User: An isoleucine on a strand of my target offers both its side chain and its backbone to a nanobody. The target is a polymerase beta nucleotidyltransferase domain-containing protein from unclassified Candidatus Omnitrophota.

Target sequence: MLKSAIEVKKIARKTAHFLKNNIEIERGYLFGSYAIGTPHKDSDIDLAFFSPTVNKMRLDDKITFLSKMAREVDSAVEIHLFAATCLKEARPTNFYGHIIKTGKRIV

Starting nanobody: EVQLVESGGGLVQPGGSLRLSCAASGYTFSISVIGWYRQAPGKGREFVAAIIRGIIRLYADSVKGRFTISRDNSKNTVYLQMNSLRAEDTAVYYCAAAVGDSPTFKYWGQGTQVTVSS

Here is the predicted structure of the unmutated complex.
């Protein structure tokens, strides 16, 4: 379902707040069609988070933890979770650079 | 009870792109995590990317910024978009799935070969 800008901002802020209570977040962005103003009825709410904590977990533990977190997040949301060090690797030609250039800061 | 079938592998030049597909069938509602591993000759399997409960995308350090995982509207097909390919990305790529609350990937496809060579 297509969501209003107000609804999207509310969901994004709620998601960011929830994640911050569970992992350390250095930066977060709303990006994709809702950020650039071209959403349609099937658009996800695209969020990216950069976390120092994500690098400290073994894969199995990370999957278990993230599965629990995902159950509490609005089903319209799509989260891309990156290590905070990826911020230093952002360039105009990569995904991180695209997110930073076209997205709206929410953390 | 879950079947996974990969496609889209092939030969590509360094710097090129490929899109891999994984078609899931059977008890697909039970899938909690679906994603990709790869195995280069003489090496162990390496995690590449996964979608967790349809919500969270997770990526290995070696592919961050170059690879993206996504799924179609039906949610029965998962894609791995691979950009800026390098020789070290050469491997058999496996689709893998975990079910329920388990973090362990129980179901595996047969694999699709990706070769990056000049």
């Amino acid at each position: 379902m297509l969501k209003s800008a107000i609804e999207v901002k509310k969901i994004a802020r709620k998601t960011a707040h929830f994640l911050k209570n569970n992992i350390e977040i250095e930066r977060g962005y709303l990006f994709g069609s809702y950020a650039i103003g071209t959403p349609h009825k099937d658009s996800d709410i695209d969020l990216a988070f950069f976390s120092p904590t994500v690098n400290k977990m073994r894969l199995d533990d990370k999957i278990t933890f993230l599965s629990k977190m995902a159950r509490e997040v609005d089903s319209a949301v799509e989260i891309h979770l990156f290590a905070a060090t990826c911020l230093k690797e952002a360039r105009p030609t990569n995904f991180y650079g695209h997110i930073i250039k076209t997205g709206k800061r929410i953390v | 009870e879950v079947q996974l079938v990969e496609s889209g592998g092939g030969l590509v030049q360094p710097g090129g792109s490929l899109r891999l597909s994984c078609a899931a069938s059977g008890y697909t509602f039970s899938i909690s995590v679906i994603g990709w591993y790869r195995q280069a000759p003489g090496k162990g399997r390496e995690f590449v990317a996964a979608i967790i409960r349809g919500i969270i995308r997770l990526y290995a350090d070696s592919v961050k910024g170059r690879f993206t995982i996504s799924r179609d509207n039906s949610k029965n097909t998962v894609y791995l978009q691979m950009n800026s390919l390098r020789a070290e990305d050469t491997a058999v790529y496996y689709c893998a799935a975990a079910v329920g609350d388990s973090p362990t990937f129980k179901y595996w496809g047969q694999g699709t070969q990706v070769t990056v060579s000049s």

How do they meet?

Expert: The structures and effects here all come from a model's predictions of the interface, with nothing measured in a lab. With each chain numbered sequentially, that isoleucine is target I79. The binder's CDR2 pairs with its strand and lies against the helix carrying target L66, which CDR3 also reaches. Each trial is compared with the parent, the best design so far.

User: What does I52→M do in CDR2?

Expert: Binder I52 rests on target L66 and S67. The predicted effect is strongly negative, and the variant has no reliable pose. Methionine is also hydrophobic, so its longer, unbranched shape may be the problem.

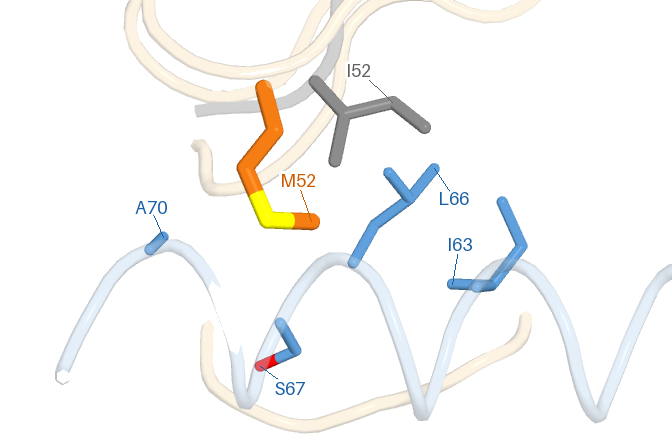
I52→M beside target I63, L66, S67 and A70, with the old side chain gray, the new one orange and target residues blue. Dashes in these pictures mark polar contacts in a single prediction; some don't hold up in repeat predictions, and the text doesn't count them.

User: What about I56→R + P103→D?

Expert: Binder I56 sits among target L66, A70 and I79, while P103 in CDR3 touches target D60 and I63. Together they have a strongly negative predicted effect, leaving the binder's placement uncertain. A charge in a hydrophobic patch or an acid beside target D60 could each be responsible.

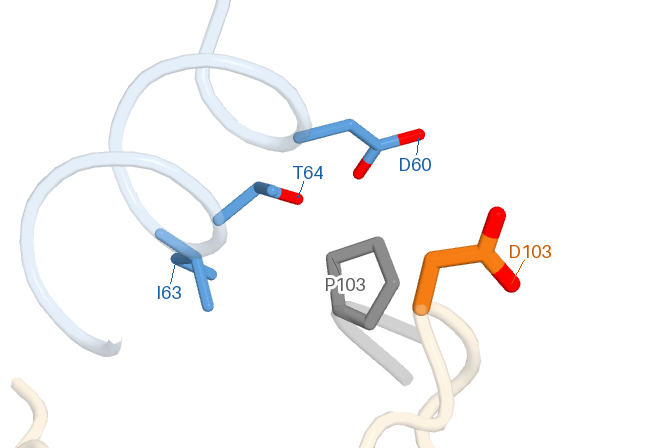
P103→D near target D60, I63 and T64, with the variant laid onto the parent's pose.

User: And I55→V?

Expert: Binder I55 touches target A70, V73, S75 and I79, and forms a backbone hydrogen bond with I79. The predicted effect is neutral, and the parent stays. Valine keeps V73, I79 and the backbone bond, suggesting that the other contacts are dispensable.

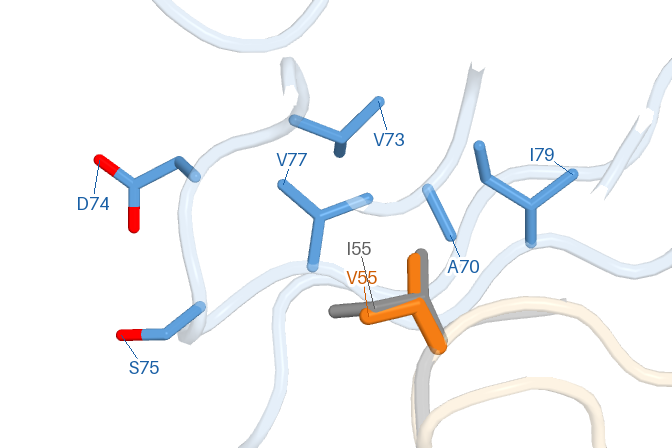
I55→V among target A70, V73, S75 and I79.

User: How does I55→Y + D101→E fare?

Expert: Binder I55 lies against target V73 and I79, among others, and D101 forms a salt bridge with target R71. This pair comes out negative in the prediction. Tyrosine keeps the backbone bond but packs only against target S75, and E101 finds no stable partner. Contacts shift elsewhere too, with binder L58 leaving target L66. Either the lost packing or the lost bridge could matter.

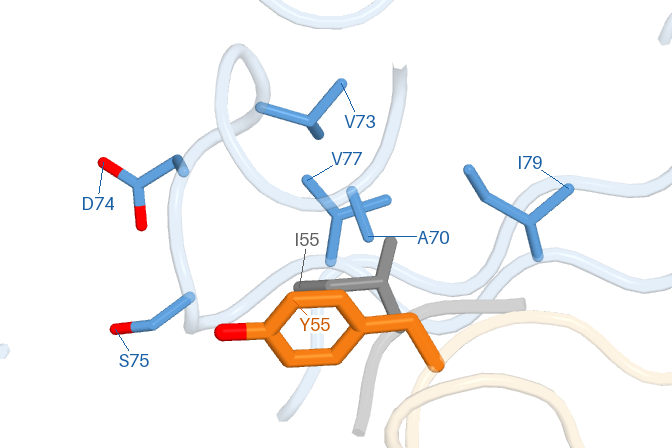
I55→Y beside target V73, S75 and I79.

User: What happens with L58→E?

Expert: Binder L58 lies against target K62 and L66. The predicted effect is large and negative. Glutamate forms a salt bridge with K62 but gives up L66, so a charge pair apparently cannot replace leucine's hydrophobic fit.

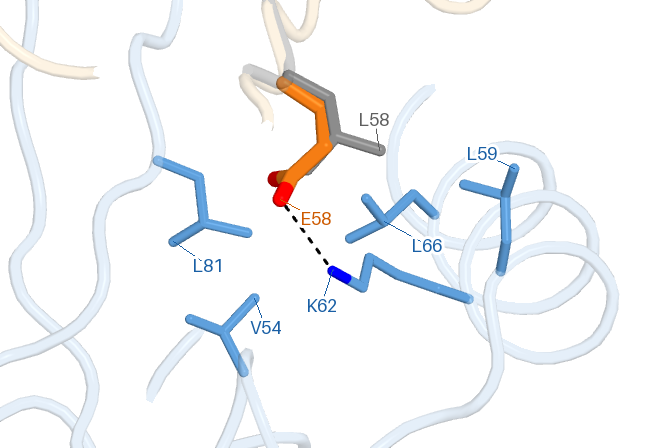
L58→E near target K62, L66 and L81.

User: And with L58→M + Y59→E?

Expert: Binder L58 touches target K62 and L66, and Y59 leans on target F82. A negative effect is predicted. Methionine holds only K62, while glutamate keeps F82 and hydrogen-bonds to target Y96. Losing L66 is again a plausible cost, though the substitutions cannot be separated.

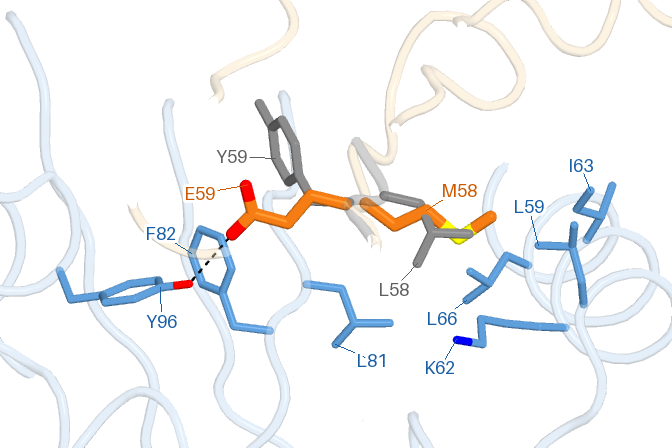
L58→M + Y59→E with target K62, L66, F82 and Y96.

User: What does I52→K + R57→K give?

Expert: Binder I52 contacts target L66 and S67. Binder R57 lies along target E78 and H80, forms a salt bridge with E78, and pairs its backbone with I79 and L81. The predicted effect is strongly negative, with no dependable pose. Position 57 keeps its charge, so I suspect the lysine placed against L66, but this trial does not isolate it.

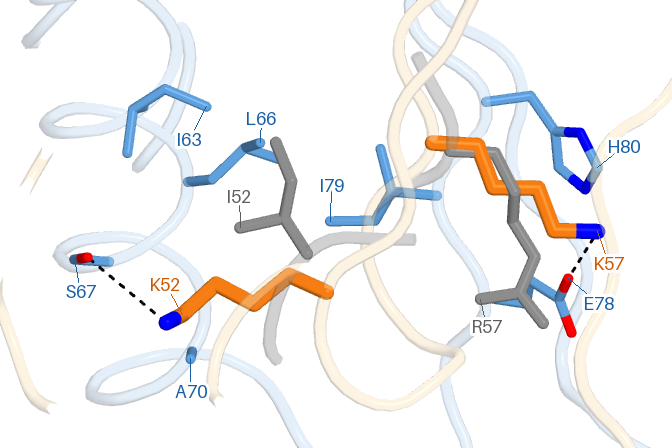
I52→K + R57→K near target L66, S67, E78 and H80.

User: How about I56→L + L58→D?

Expert: Both original residues touch target L66, with binder I56 also on A70 and I79, and L58 on K62. The prediction is sharply negative. Aspartate bridges to target K62, while L56 moves to target V54, K62, L66 and L81. Binder V33 gains a helix contact, but I52, R53 and F105 lose some, suggesting that the binder shifts into a poorer fit.

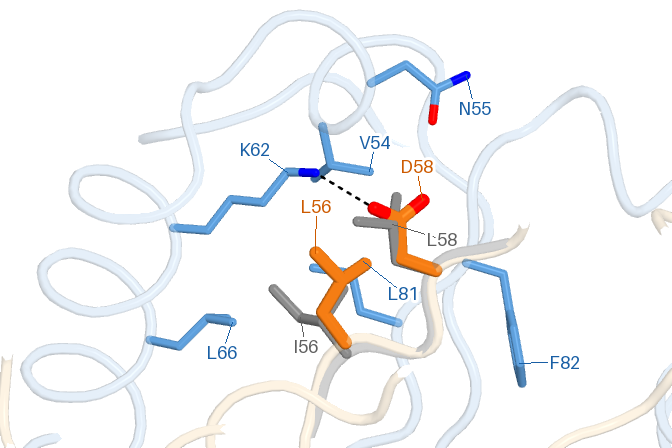
I56→L + L58→D near target V54, K62, L66 and L81, with the parent laid onto the new pose.

User: What of I52→N?

Expert: This replaces the isoleucine on target L66 and S67, and its predicted effect is strongly negative. No trustworthy pose emerges. Asparagine is close in size but polar, and probably covers that leucine poorly.

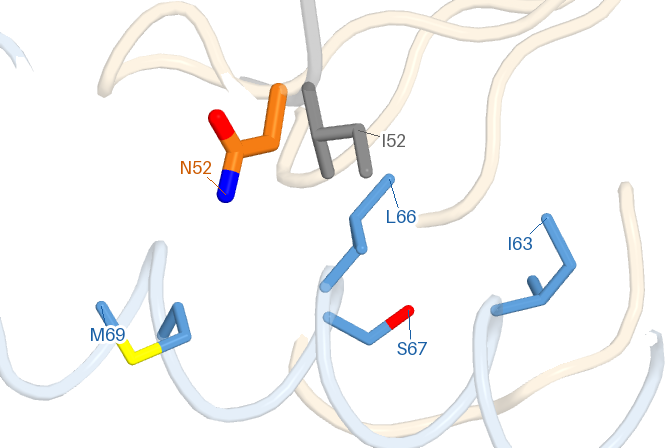
I52→N beside target I63, L66, S67 and M69.

User: And I55→V + R57→Q?

Expert: Binder I55 and R57 both pair with the target strand, their side chains reaching target V73 and E78 respectively. The effect is predicted to be negative. Valine behaves as it does alone, which points to glutamine as the cause. Q57 keeps the backbone bonds and target H80, but swaps its packing and salt bridge with E78 for a hydrogen bond, perhaps covering the strand less well.

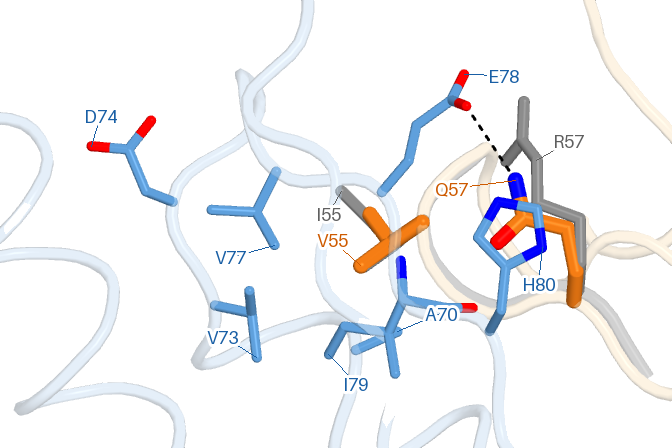
I55→V + R57→Q with target V73, E78, I79 and H80.

User: What does I52→F do?

Expert: In the parent, I52 meets target L66 and S67. Here the predicted effect is heavily negative. Phenylalanine touches target I63 and L66, but both it and binder R53 lose S67. Despite new contacts elsewhere, with target M69 and E89, the ring seems too bulky to seat the loop well.

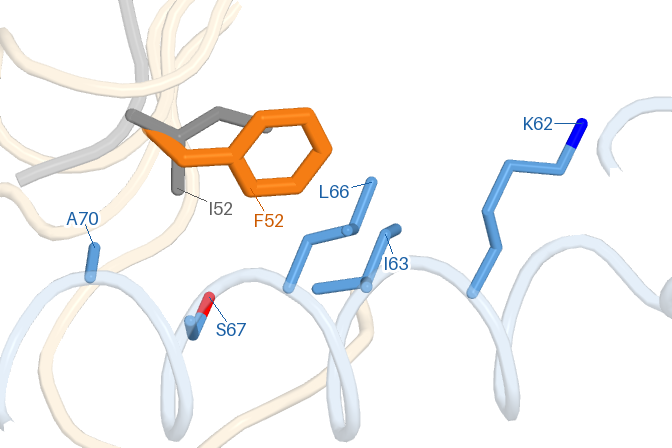
I52→F against target I63, L66 and S67.

User: And Y59→H?

Expert: Binder Y59 rests on target F82. The prediction is essentially unchanged, so the parent is kept. Histidine has no lasting contact, and binder T68 loses target F95, which suggests that these contacts contribute little.

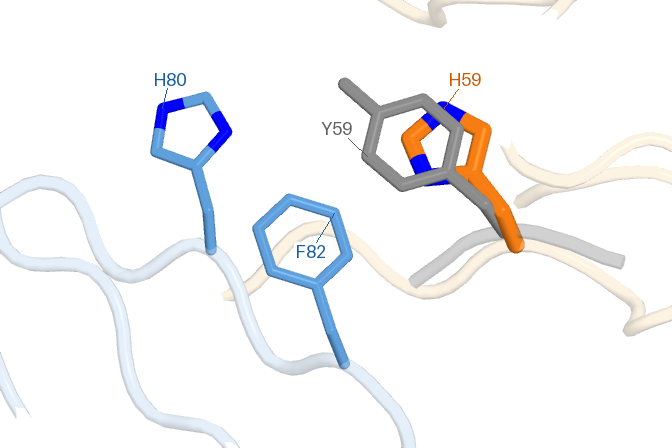
Y59→H near target H80 and F82.

User: What about I56→L alone?

Expert: Binder I56 spans target L66, A70 and I79. The predicted effect is negative. Leucine keeps L66 and I79 but misses A70, and binder T68 leaves target F95. Since the two side chains are isomers, the position of the branch likely matters between this helix and strand.

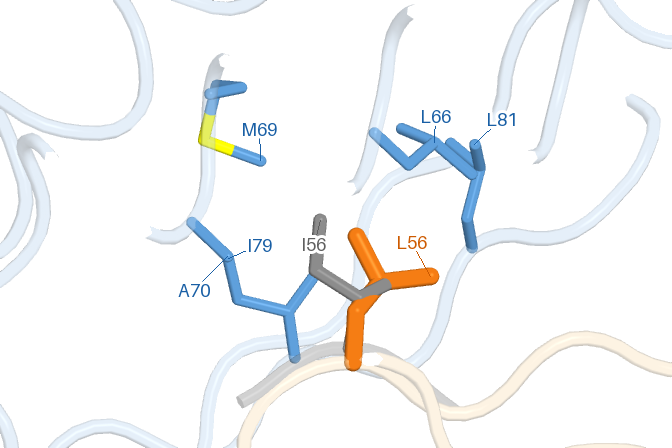
I56→L among target L66, A70, I79 and L81.

User: And I56→D?

Expert: The same isoleucine, on target L66, A70 and I79, becomes an acid. A large negative effect is predicted, and the binder cannot be placed with confidence. Burying a carboxylate among nonpolar side chains probably costs too much.

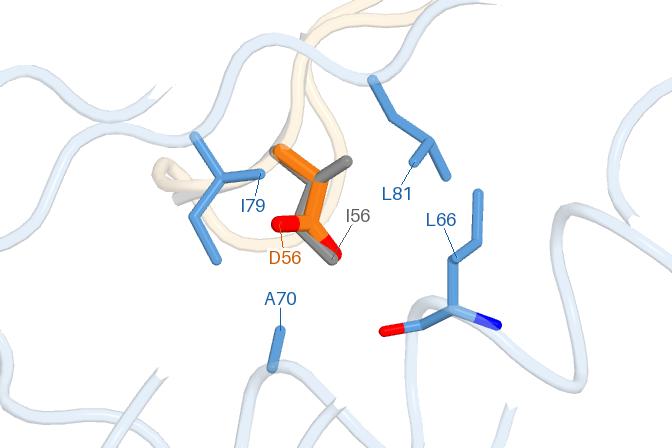
I56→D near target L66, A70, I79 and L81, with the variant laid onto the parent's pose.

User: How does I52→V + P103→T fare?

Expert: Binder I52 touches target L66 and S67, and P103 touches target D60 and I63. The predicted effect is positive, and this becomes the parent. Valine keeps both contacts, while threonine lies on target I63 and T64. Binder V33 also reaches I63, and binder K64 gains a salt bridge with target E89 and a backbone hydrogen bond to N94. Valine retains isoleucine's beta branch with less bulk, which may let the binder settle closer, but neither substitution can be credited alone.

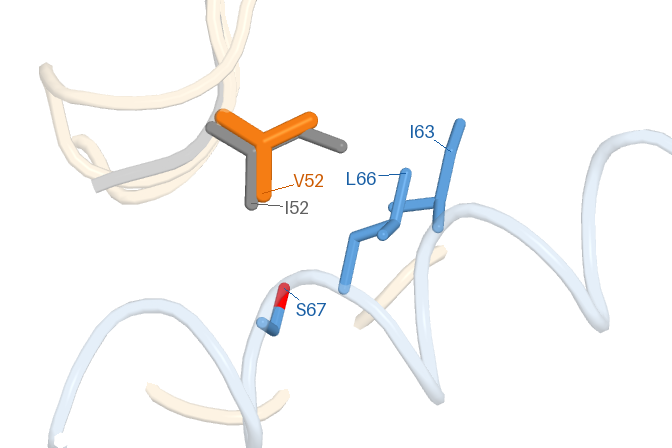
I52→V beside target I63, L66 and S67.

User: What happens with R57→F?

Expert: Binder R57 covers target E78 and H80, with a salt bridge to E78 and backbone bonds to I79 and L81. A positive effect is predicted, so the substitution is carried forward. Phenylalanine preserves the packing and backbone bonds, and the binder's own framework R71 now bridges to target E78. The ring plausibly covers the strand well while another residue supplies the charge.

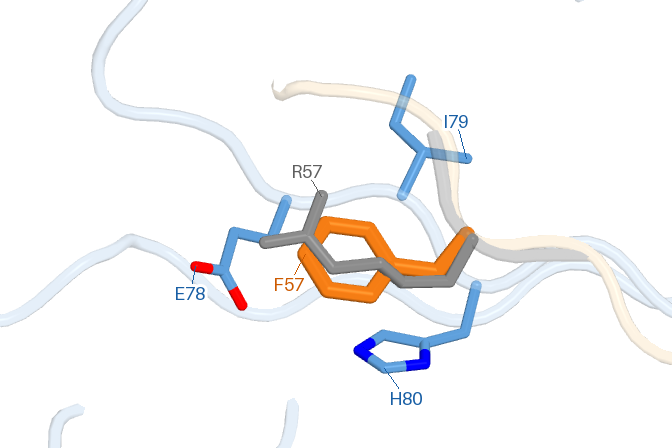
R57→F with target E78, I79 and H80.

User: Which design is best overall, and what does this target want?

Expert: The best carries I52→V + R57→F + P103→T, with a confidently modelled interface and a strongly positive predicted effect relative to the start.

Its sequence: EVQLVESGGGLVQPGGSLRLSCAASGYTFSISVIGWYRQAPGKGREFVAAIVRGIIFLYADSVKGRFTISRDNSKNTVYLQMNSLRAEDTAVYYCAAAVGDSTTFKYWGQGTQVTVSS

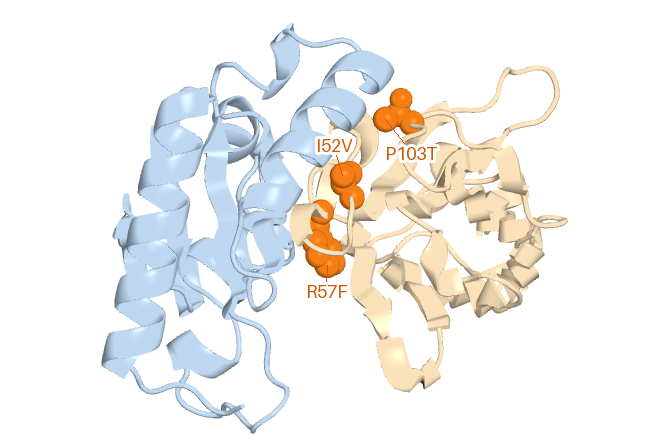
The whole final complex, with the target pale blue, the binder pale orange and the substituted side chains as orange spheres.

The predictions favor a CDR2 that pairs its backbone with target I79 and L81, through binder positions 55 and 57, and fits hydrophobic side chains around target L66. That means compact, beta-branched valine or isoleucine at binder 52, isoleucine at 56 and leucine at 58. They disfavor charges at these positions, even when a salt bridge to target K62 forms, as well as longer, aromatic or polar residues at 52.

At binder 57 they favor a side chain that covers target E78 and H80, with phenylalanine ahead of arginine and glutamine apparently behind. Position 55 accepts isoleucine or valine, and 59 tolerates histidine. In CDR3, the best design keeps D101 paired with target R71 and sets T103 against target I63 and T64, hydrogen-bonding to the latter, though neither binder position is tested alone.